# A minibinder against ribosomal-protein-alanine N-acetyltransferase

On ribosomal-protein-alanine N-acetyltransferase from Chitinophaga, the starting binder covers the exposed edge of a β-strand, the aromatic side chains beside it and parts of the neighbouring loops. Such a surface offers both backbone hydrogen bonds and nonpolar packing. All structures and binding effects described here are computed predictions rather than experimental measurements.

Target sequence: MLTLNFDPYPVLTTERLVLRKLRESDADEVFYLRSNRELMQYIPRPLQKNREDAKTLIQSNLELIQRNEAINWAITVKEEDKLIGMIGLFNVEAENLRCEVGYLLHHNWHGKGIMAEALAAVLDYGFRVLKLHSVAALIDPANIASARLLEKNNFTKDAYFKENLFYEGRFMDTIIYSLLTPFR

Starting minibinder, 91 residues: GITVYQYRLIKGDRQYRVTIVRDGDDGDEDAIFRVKVVEATGVDVEAVFELLDNIADRLGMSPEALERLKAALREAAADASPTTITVIVRN

Modelled complex:
């Protein structure tokens, strides 16, 4: 049975990035990401309508962290404290030592290896510190950029589910990518 | 035979996992359906009814069994809003 503890908050630092706790002052940047149709096109969640939706999302994530149920990081570049993306571990299956990873990045930062760098740090934390056995990513088959990112980070395509997602009156397919812990 | 159907349903900010096990062949009038609904913050059964309406024919579920399933889900969710509901319905 997996036991999680996020106190003190696990700030992760990479060559270029600081992955830090979400703050209410991130609301403008969170709203931009979560209201953007192109960034959200493969994420089956409603577009945010106003800044208050972003504040609510931040608060909900902070509550999950406080309960040790899930964790979401603000992605920032060193020397700049502005949120440019989010990455998180959620849907924890404690008995299976497994969870899901999800992420979102401002398009001005695409093509620069930023999400690969953030993902590597989160995976190292998840396997080394949290003692996860595996991590899954559930993606839309059309999300080629995410598939490429996952494959470059050694995920394998473990399943293709036809029409298993029902969202807004439509059935959608899901690809499941998985990565096993390197620590045996 | 046994057939397993697994769906993810997203309604607003909530994600449901719905598992349906049919024990019986497609179209079998004596088939038994075991339906499990999971949502982390408490199941709102009304949220899953649109999904059920859209898949009932694929499941081989009679209109009468579908209505009994909905009633059973409402009863199971009464008073508590549990995070997991399992019900069994005969076709």
């Amino acid at each position: 049975m997996l036991t999680l503890n996020f106190d003190p908050y696990p700030v992760l630092t990479t060559e270029r990035l600081v992955l830090r706790k979400l703050r209410e002052s991130d609301a403008d940047e969170v709203f931009y990401l979560r209201s953007n149709r192109e960034l959200m096109q493969y994420i089956p969640r409603p577009l945010q309508k106003n800044r208050e939706d972003a504040k609510t999302l931040i608060q909900s994530n902070l509550e999950l962290i406080q309960r040790n149920e899930a964790i979401n990081w603000a992605i920032t570049v060193k020397e700049e404290d502005k949120l440019i993306g989010m990455i998180g571990l959620f849907n924890v299956e404690a008995e299976n030592l497994r969870c899901e990873v999800g992420y979102l990045l401002h398009h001005n930062w695409h093509g620069k290896g930023i999400m690969a760098e953030a993902l590597a740090a989160v995976l190292d934390y998840g396997f080394r510190v949290l003692k996860l056995h595996s991590v899954a990513a559930l993606i839309d088959p059309a999300n080629i950029a995410s598939a490429r990112l996952l494959e470059k980070n050694n995920f394998t395509k473990d399943a293709y589910f036809k029409e298993n997602l029902f969202y807004e009156g439509r059935f959608m397919d899901t690809i499941i990518y998985s990565l096993l812990t390197p620590f045996r | 035979g046994i057939t397993v159907y697994q769906y993810r349903l997203i309604k607003g900010d909530r994600q449901y996992r719905v598992t349906i096990v049919r024990d019986g062949d497609d179209g079998d009038e004596d088939a038994i359906f075991r339906v499990k609904v999971v949502e982390a913050t408490g199941v709102d059964v009304e949220a899953v009814f649109e999904l059920l309406d859209n898949i009932a024919d694929r499941l081989g579920m009679s209109p009468e069994a579908l209505e009994r399933l909905k009633a059973a889900l409402r009863e199971a969710a009464a008073d508590a809003s549990p995070t997991t509901i399992t019900v069994i319905v005969r076709n």

The binder's first strand pairs with the target's edge, with Arg8 and Ile10 making the backbone hydrogen bonds. From the binder's first helix, Glu50, Leu51, Asn54 and Ile55 together cover target Phe166 and Phe171. Each candidate is made from the best design so far and compared with it.

## The paired strand

R8N scores below the starting design. Binder Arg8 lies against target Leu138 and Leu165 and hydrogen-bonds to Thr174. Asparagine preserves the backbone bonds to target Asn164 and Phe166 but loses those other contacts, probably because it is too short. A new hydrogen bond from binder Gln15 to target Arg45 apparently does not compensate, and Arg8 stays.

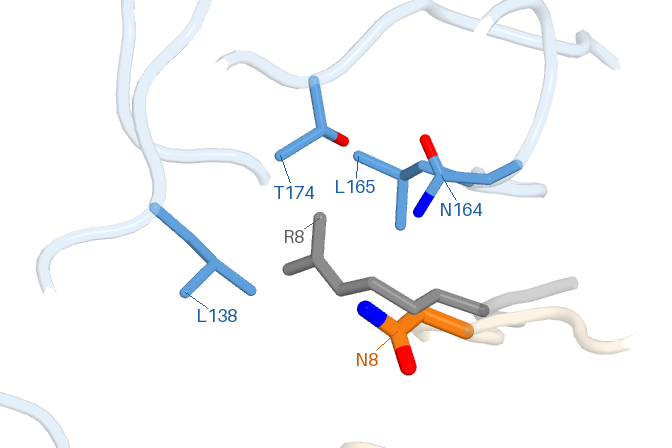
R8N beside target Leu138, Asn164, Leu165 and Thr174, with the old side chain in gray, the new one in orange and target residues in blue. These views use one predicted model apiece and draw its polar contacts as dashes; the text counts only contacts that most of the models share.

## The loop facing a target helix

T41F gives a large predicted gain. Thr41, in a binder loop, has no stable contact with the target, whereas phenylalanine rests against Ser60, Glu63 and Leu64 of a target helix. Binder Arg17 also gains contact with target Asn91. The ring plausibly adds an anchor by covering the leucine and the carbon atoms of its polar neighbours. T41F is carried forward.

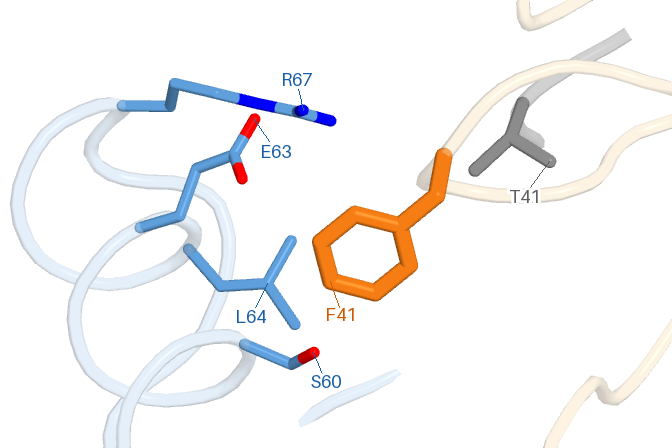
T41F with target Ser60, Glu63, Leu64 and Arg67.

With F41Y, predicted binding is much weaker than for the best design so far. Tyrosine only grazes target Leu64 and Arg67, giving up the packing that phenylalanine makes. Binder Arg17 loses target Asn91, and the backbone of binder Ala40 loses a hydrogen bond to target Arg67. Since tyrosine differs only by a hydroxyl, the site may lack room or a polar partner for that group.

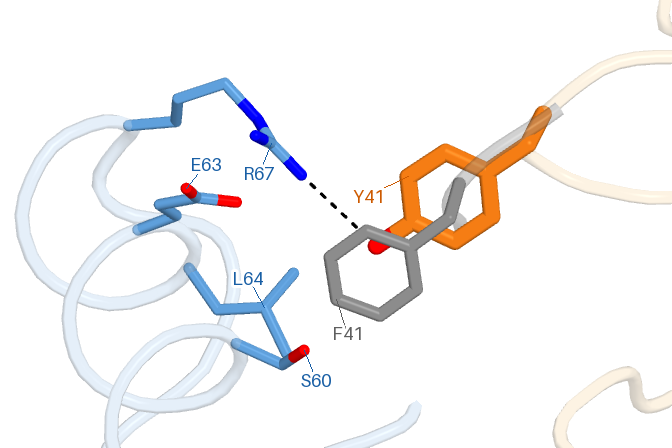
F41Y with target Ser60, Glu63, Leu64 and Arg67.

F41K comes out far behind in the prediction. Lysine merely brushes target Ser60, and the same contacts of binder Arg17 and Ala40 disappear. A flexible, charged chain seems a poor substitute for a flat nonpolar ring, even with target Glu63 nearby. Phe41 is retained.

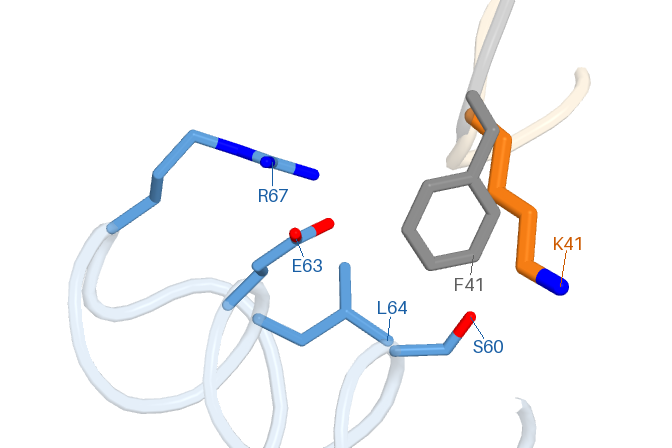
F41K with target Ser60, Glu63, Leu64 and Arg67.

## The margin of the binder helix

R58L scores about level with the best design so far. Binder Arg58 forms a salt bridge with target Glu163 in the starting model, but hardly reaches it in the model containing Phe41. Leucine makes no steady target contact, and binder Arg17 loses its packing against target Asn91 at no evident cost. The edit is not kept.

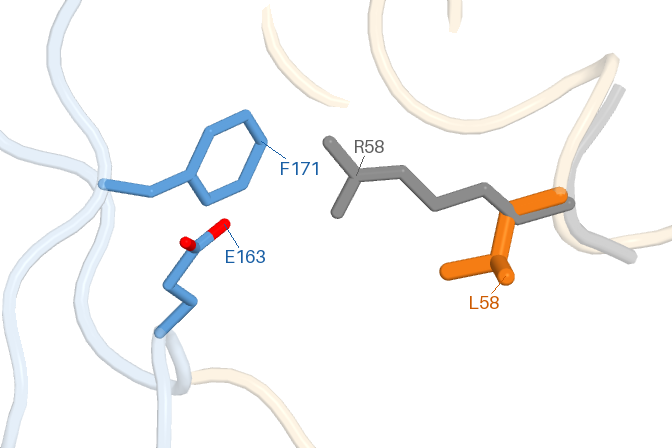
R58L near target Glu163 and Phe171.

R58V leaves predicted binding essentially unchanged. The short, branched valine gives up the marginal contact with target Glu163 and finds no replacement, which suggests that arginine's charge contributes little here.

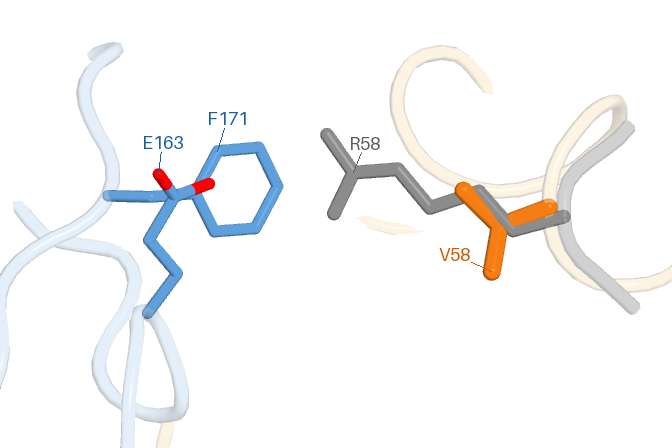
R58V near target Glu163 and Phe171.

R58I brings neither a predicted gain nor a loss. Isoleucine is larger than valine but also has no lasting contact with the target, so its extra nonpolar surface appears to go unused. Arg58 remains.

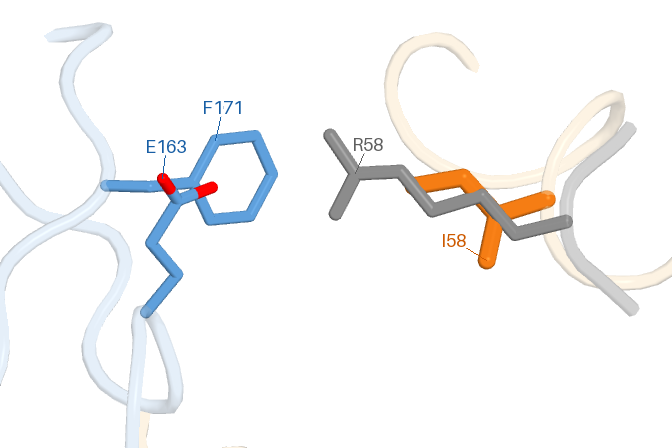
R58I near target Glu163 and Phe171.

## The binder sheet

R8K comes out behind in the prediction. Lysine keeps the backbone pairing and the contact with target Leu165, and forms a salt bridge with Glu100, but loses Leu138 and Thr174. Meanwhile, binder Arg17 loses its own contacts with target Glu100 and Asn91, and binder Gln15 gains a hydrogen bond to Asn91. The new salt bridge thus replaces an existing one. Taken with R8N, this suggests that arginine's reach and broad guanidinium group matter beyond positive charge alone, and Arg8 is kept.

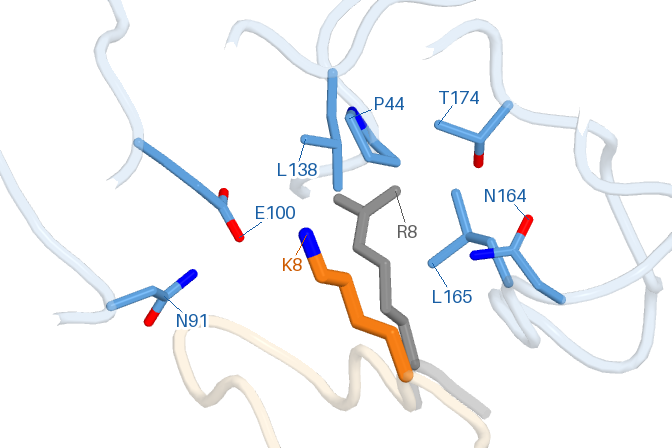
R8K among target residues including Glu100, Leu138, Leu165 and Thr174.

I32T makes no appreciable difference to the prediction. Neither isoleucine nor threonine engages the target from this position in the binder's third strand, consistent with the indifference to polarity. The edit is set aside.

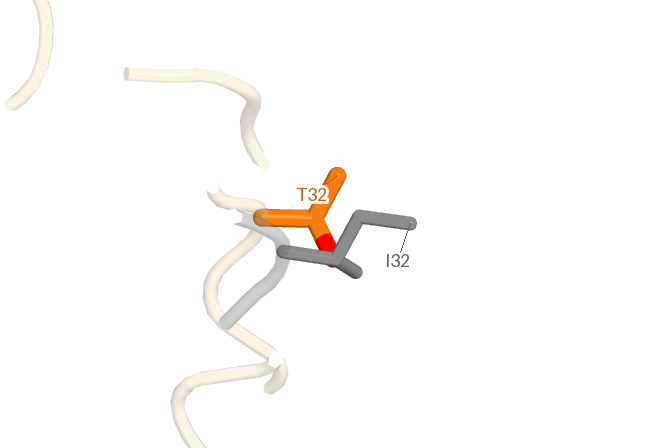
I32T, with no target residue close enough to be drawn.

## Around the target's aromatic patch

L9F scores about the same as the best design so far. Leucine and phenylalanine both lie against target Phe166 from the binder's first strand. The bond from binder Arg8 to target Thr174 is lost, as is the contact of binder Leu51 with target Phe171. Any benefit of the larger ring may be offset by these losses, and Leu9 stays.

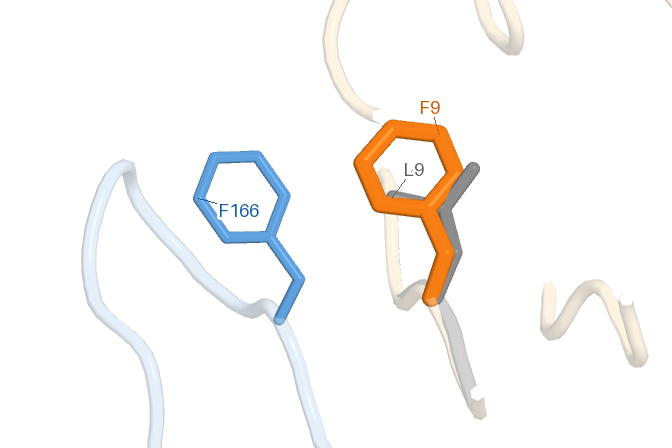
L9F beside target Phe166.

L51V produces a predicted loss. Valine, like leucine, touches target Phe166 and Phe171, although binder Arg17 parts from target Asn91. That contact also vanishes without penalty in R58L, so it is an unconvincing explanation. Valine's shorter reach or lower helix propensity may be responsible. Leu51 is retained.

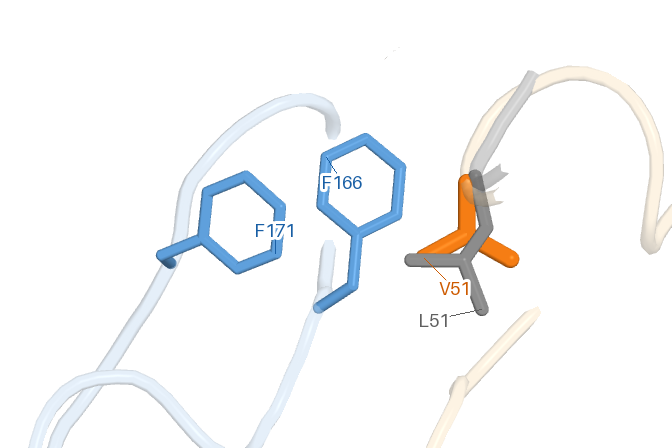
L51V beside target Phe166 and Phe171.

I55F scores far below the best design so far. Both side chains meet target Phe171, and only the contact of binder Arg17 with target Asn91 is lost, so the contacts do not explain so large an effect. One possibility is that the rigid ring crowds the space between binder helix and target. Ile55 stays.

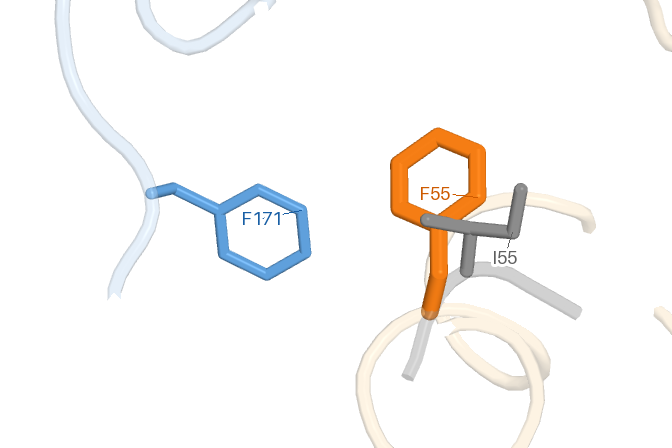
I55F beside target Phe171.

With L9M, predicted binding holds steady. Methionine takes over leucine's packing against target Phe166 with no other change in contacts. Position 9 appears to accept several sizeable nonpolar shapes, and leucine is left in place.

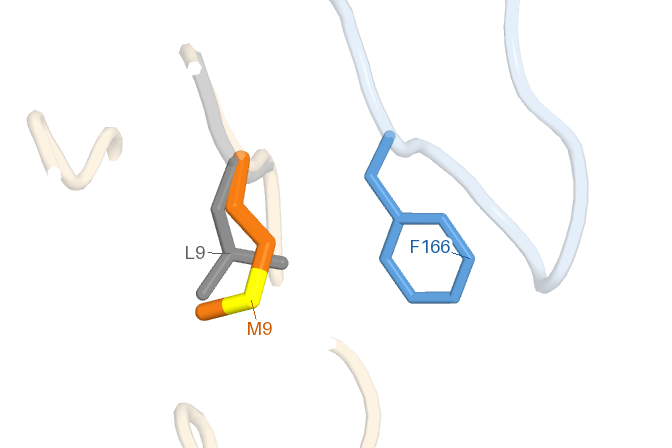
L9M beside target Phe166.

R58K comes out about even in the prediction. Lysine conserves the charge but not the faint contact with target Glu163, and binder Arg17 again loses target Asn91. Charged and nonpolar replacements fare alike, implying that position 58 carries little of the interface. The edit is not adopted.

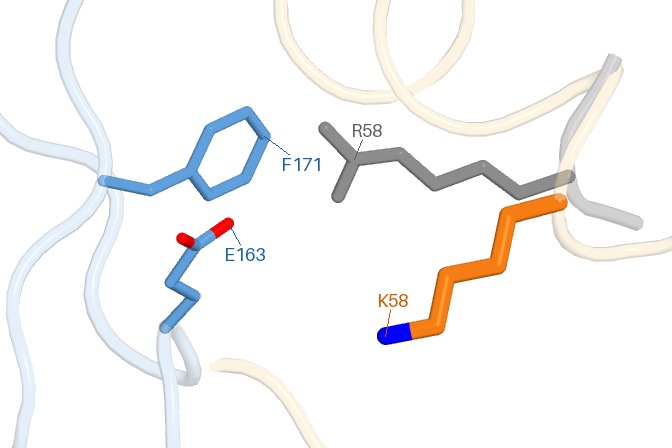
R58K near target Glu163 and Phe171.

## The loops near target Arg67

For T83W, predicted binding is weaker. Binder Thr83 only skims target Arg67, while tryptophan packs against it and binder Arg17 loses target Asn91. Closer contact at one position therefore need not improve the whole. The cause is unclear, though the bulky indole may be awkward in this loop. Thr83 remains.

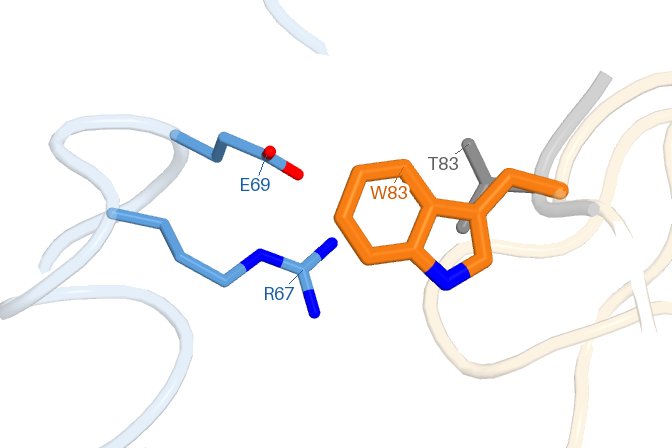
T83W with target Arg67 and Glu69.

A40W causes a large predicted loss. Binder Ala40 hydrogen-bonds through its backbone to target Arg67; tryptophan instead lies against target Glu69 and Asn91. Its neighbour, binder Phe41, loses target Ser60 and Glu63. The large side chain probably shifts the loop and unseats the phenyl ring, so Ala40 is kept.

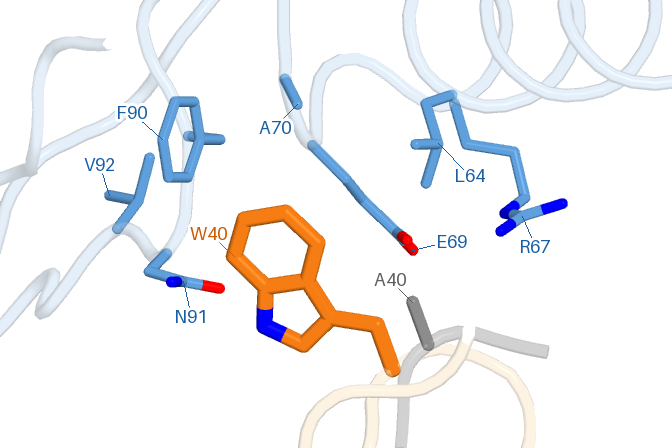
A40W among target residues including Leu64, Arg67, Glu69 and Asn91.

## The surface beside the strand pair

Q6W comes out ahead in the prediction. Gln6, in the binder's first strand, scarcely reaches target Asn164, whereas tryptophan packs against Leu138, Phe161, Asn164 and Ile176. The broad indole likely buries a mostly nonpolar patch that glutamine leaves open, and no loss of contact appears elsewhere. Q6W is carried forward.

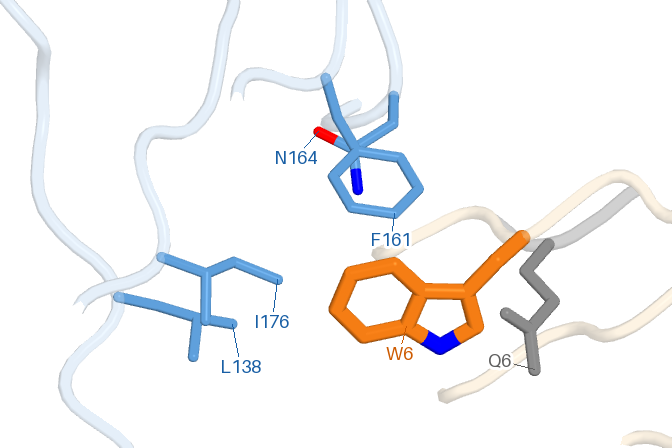
Q6W with target Leu138, Phe161, Asn164 and Ile176.

## The interface as a whole

The best design overall carries Q6W+T41F. It scores far above the starting design, and its interface is predicted with confidence.

Final sequence: GITVYWYRLIKGDRQYRVTIVRDGDDGDEDAIFRVKVVEAFGVDVEAVFELLDNIADRLGMSPEALERLKAALREAAADASPTTITVIVRN

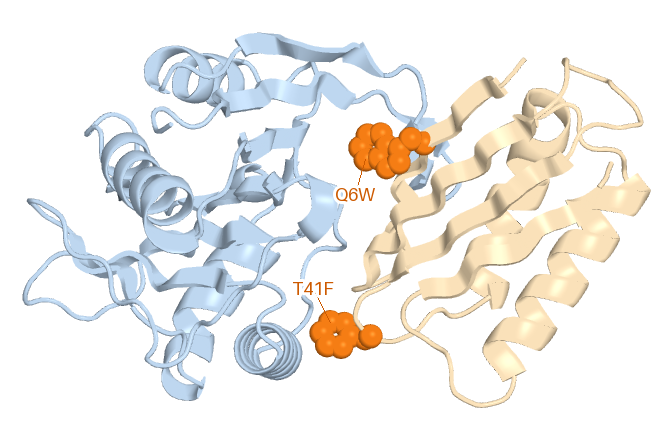
The final complex, with the target in pale blue, the binder in pale orange and the side chains changed by Q6W+T41F as orange spheres.

The predictions favor a binder that pairs its backbone with target Asn164 and Phe166 and covers the nonpolar surfaces within reach. On the binder strand, they favor tryptophan at position 6 for the patch around target Phe161, and arginine at position 8 for target Leu138, Leu165 and Thr174. Binder Tyr7 and Ile10 add packing, although neither is varied here. In the binder loop, the preferred arrangement is phenylalanine at position 41 against the target helix, beside a small alanine at position 40. Over target Phe166 and Phe171, binder Leu51 and Ile55 score above their tested replacements, while position 9 accepts leucine, methionine or phenylalanine.

Binder positions 32 and 58 are indifferent to the edits tried. The predictions disfavor asparagine or lysine at 8, a polar or charged group at 41, valine at 51, phenylalanine at 55 and tryptophan at 40 or 83. Aromatic bulk appears most useful where it covers open nonpolar surface without displacing existing contacts.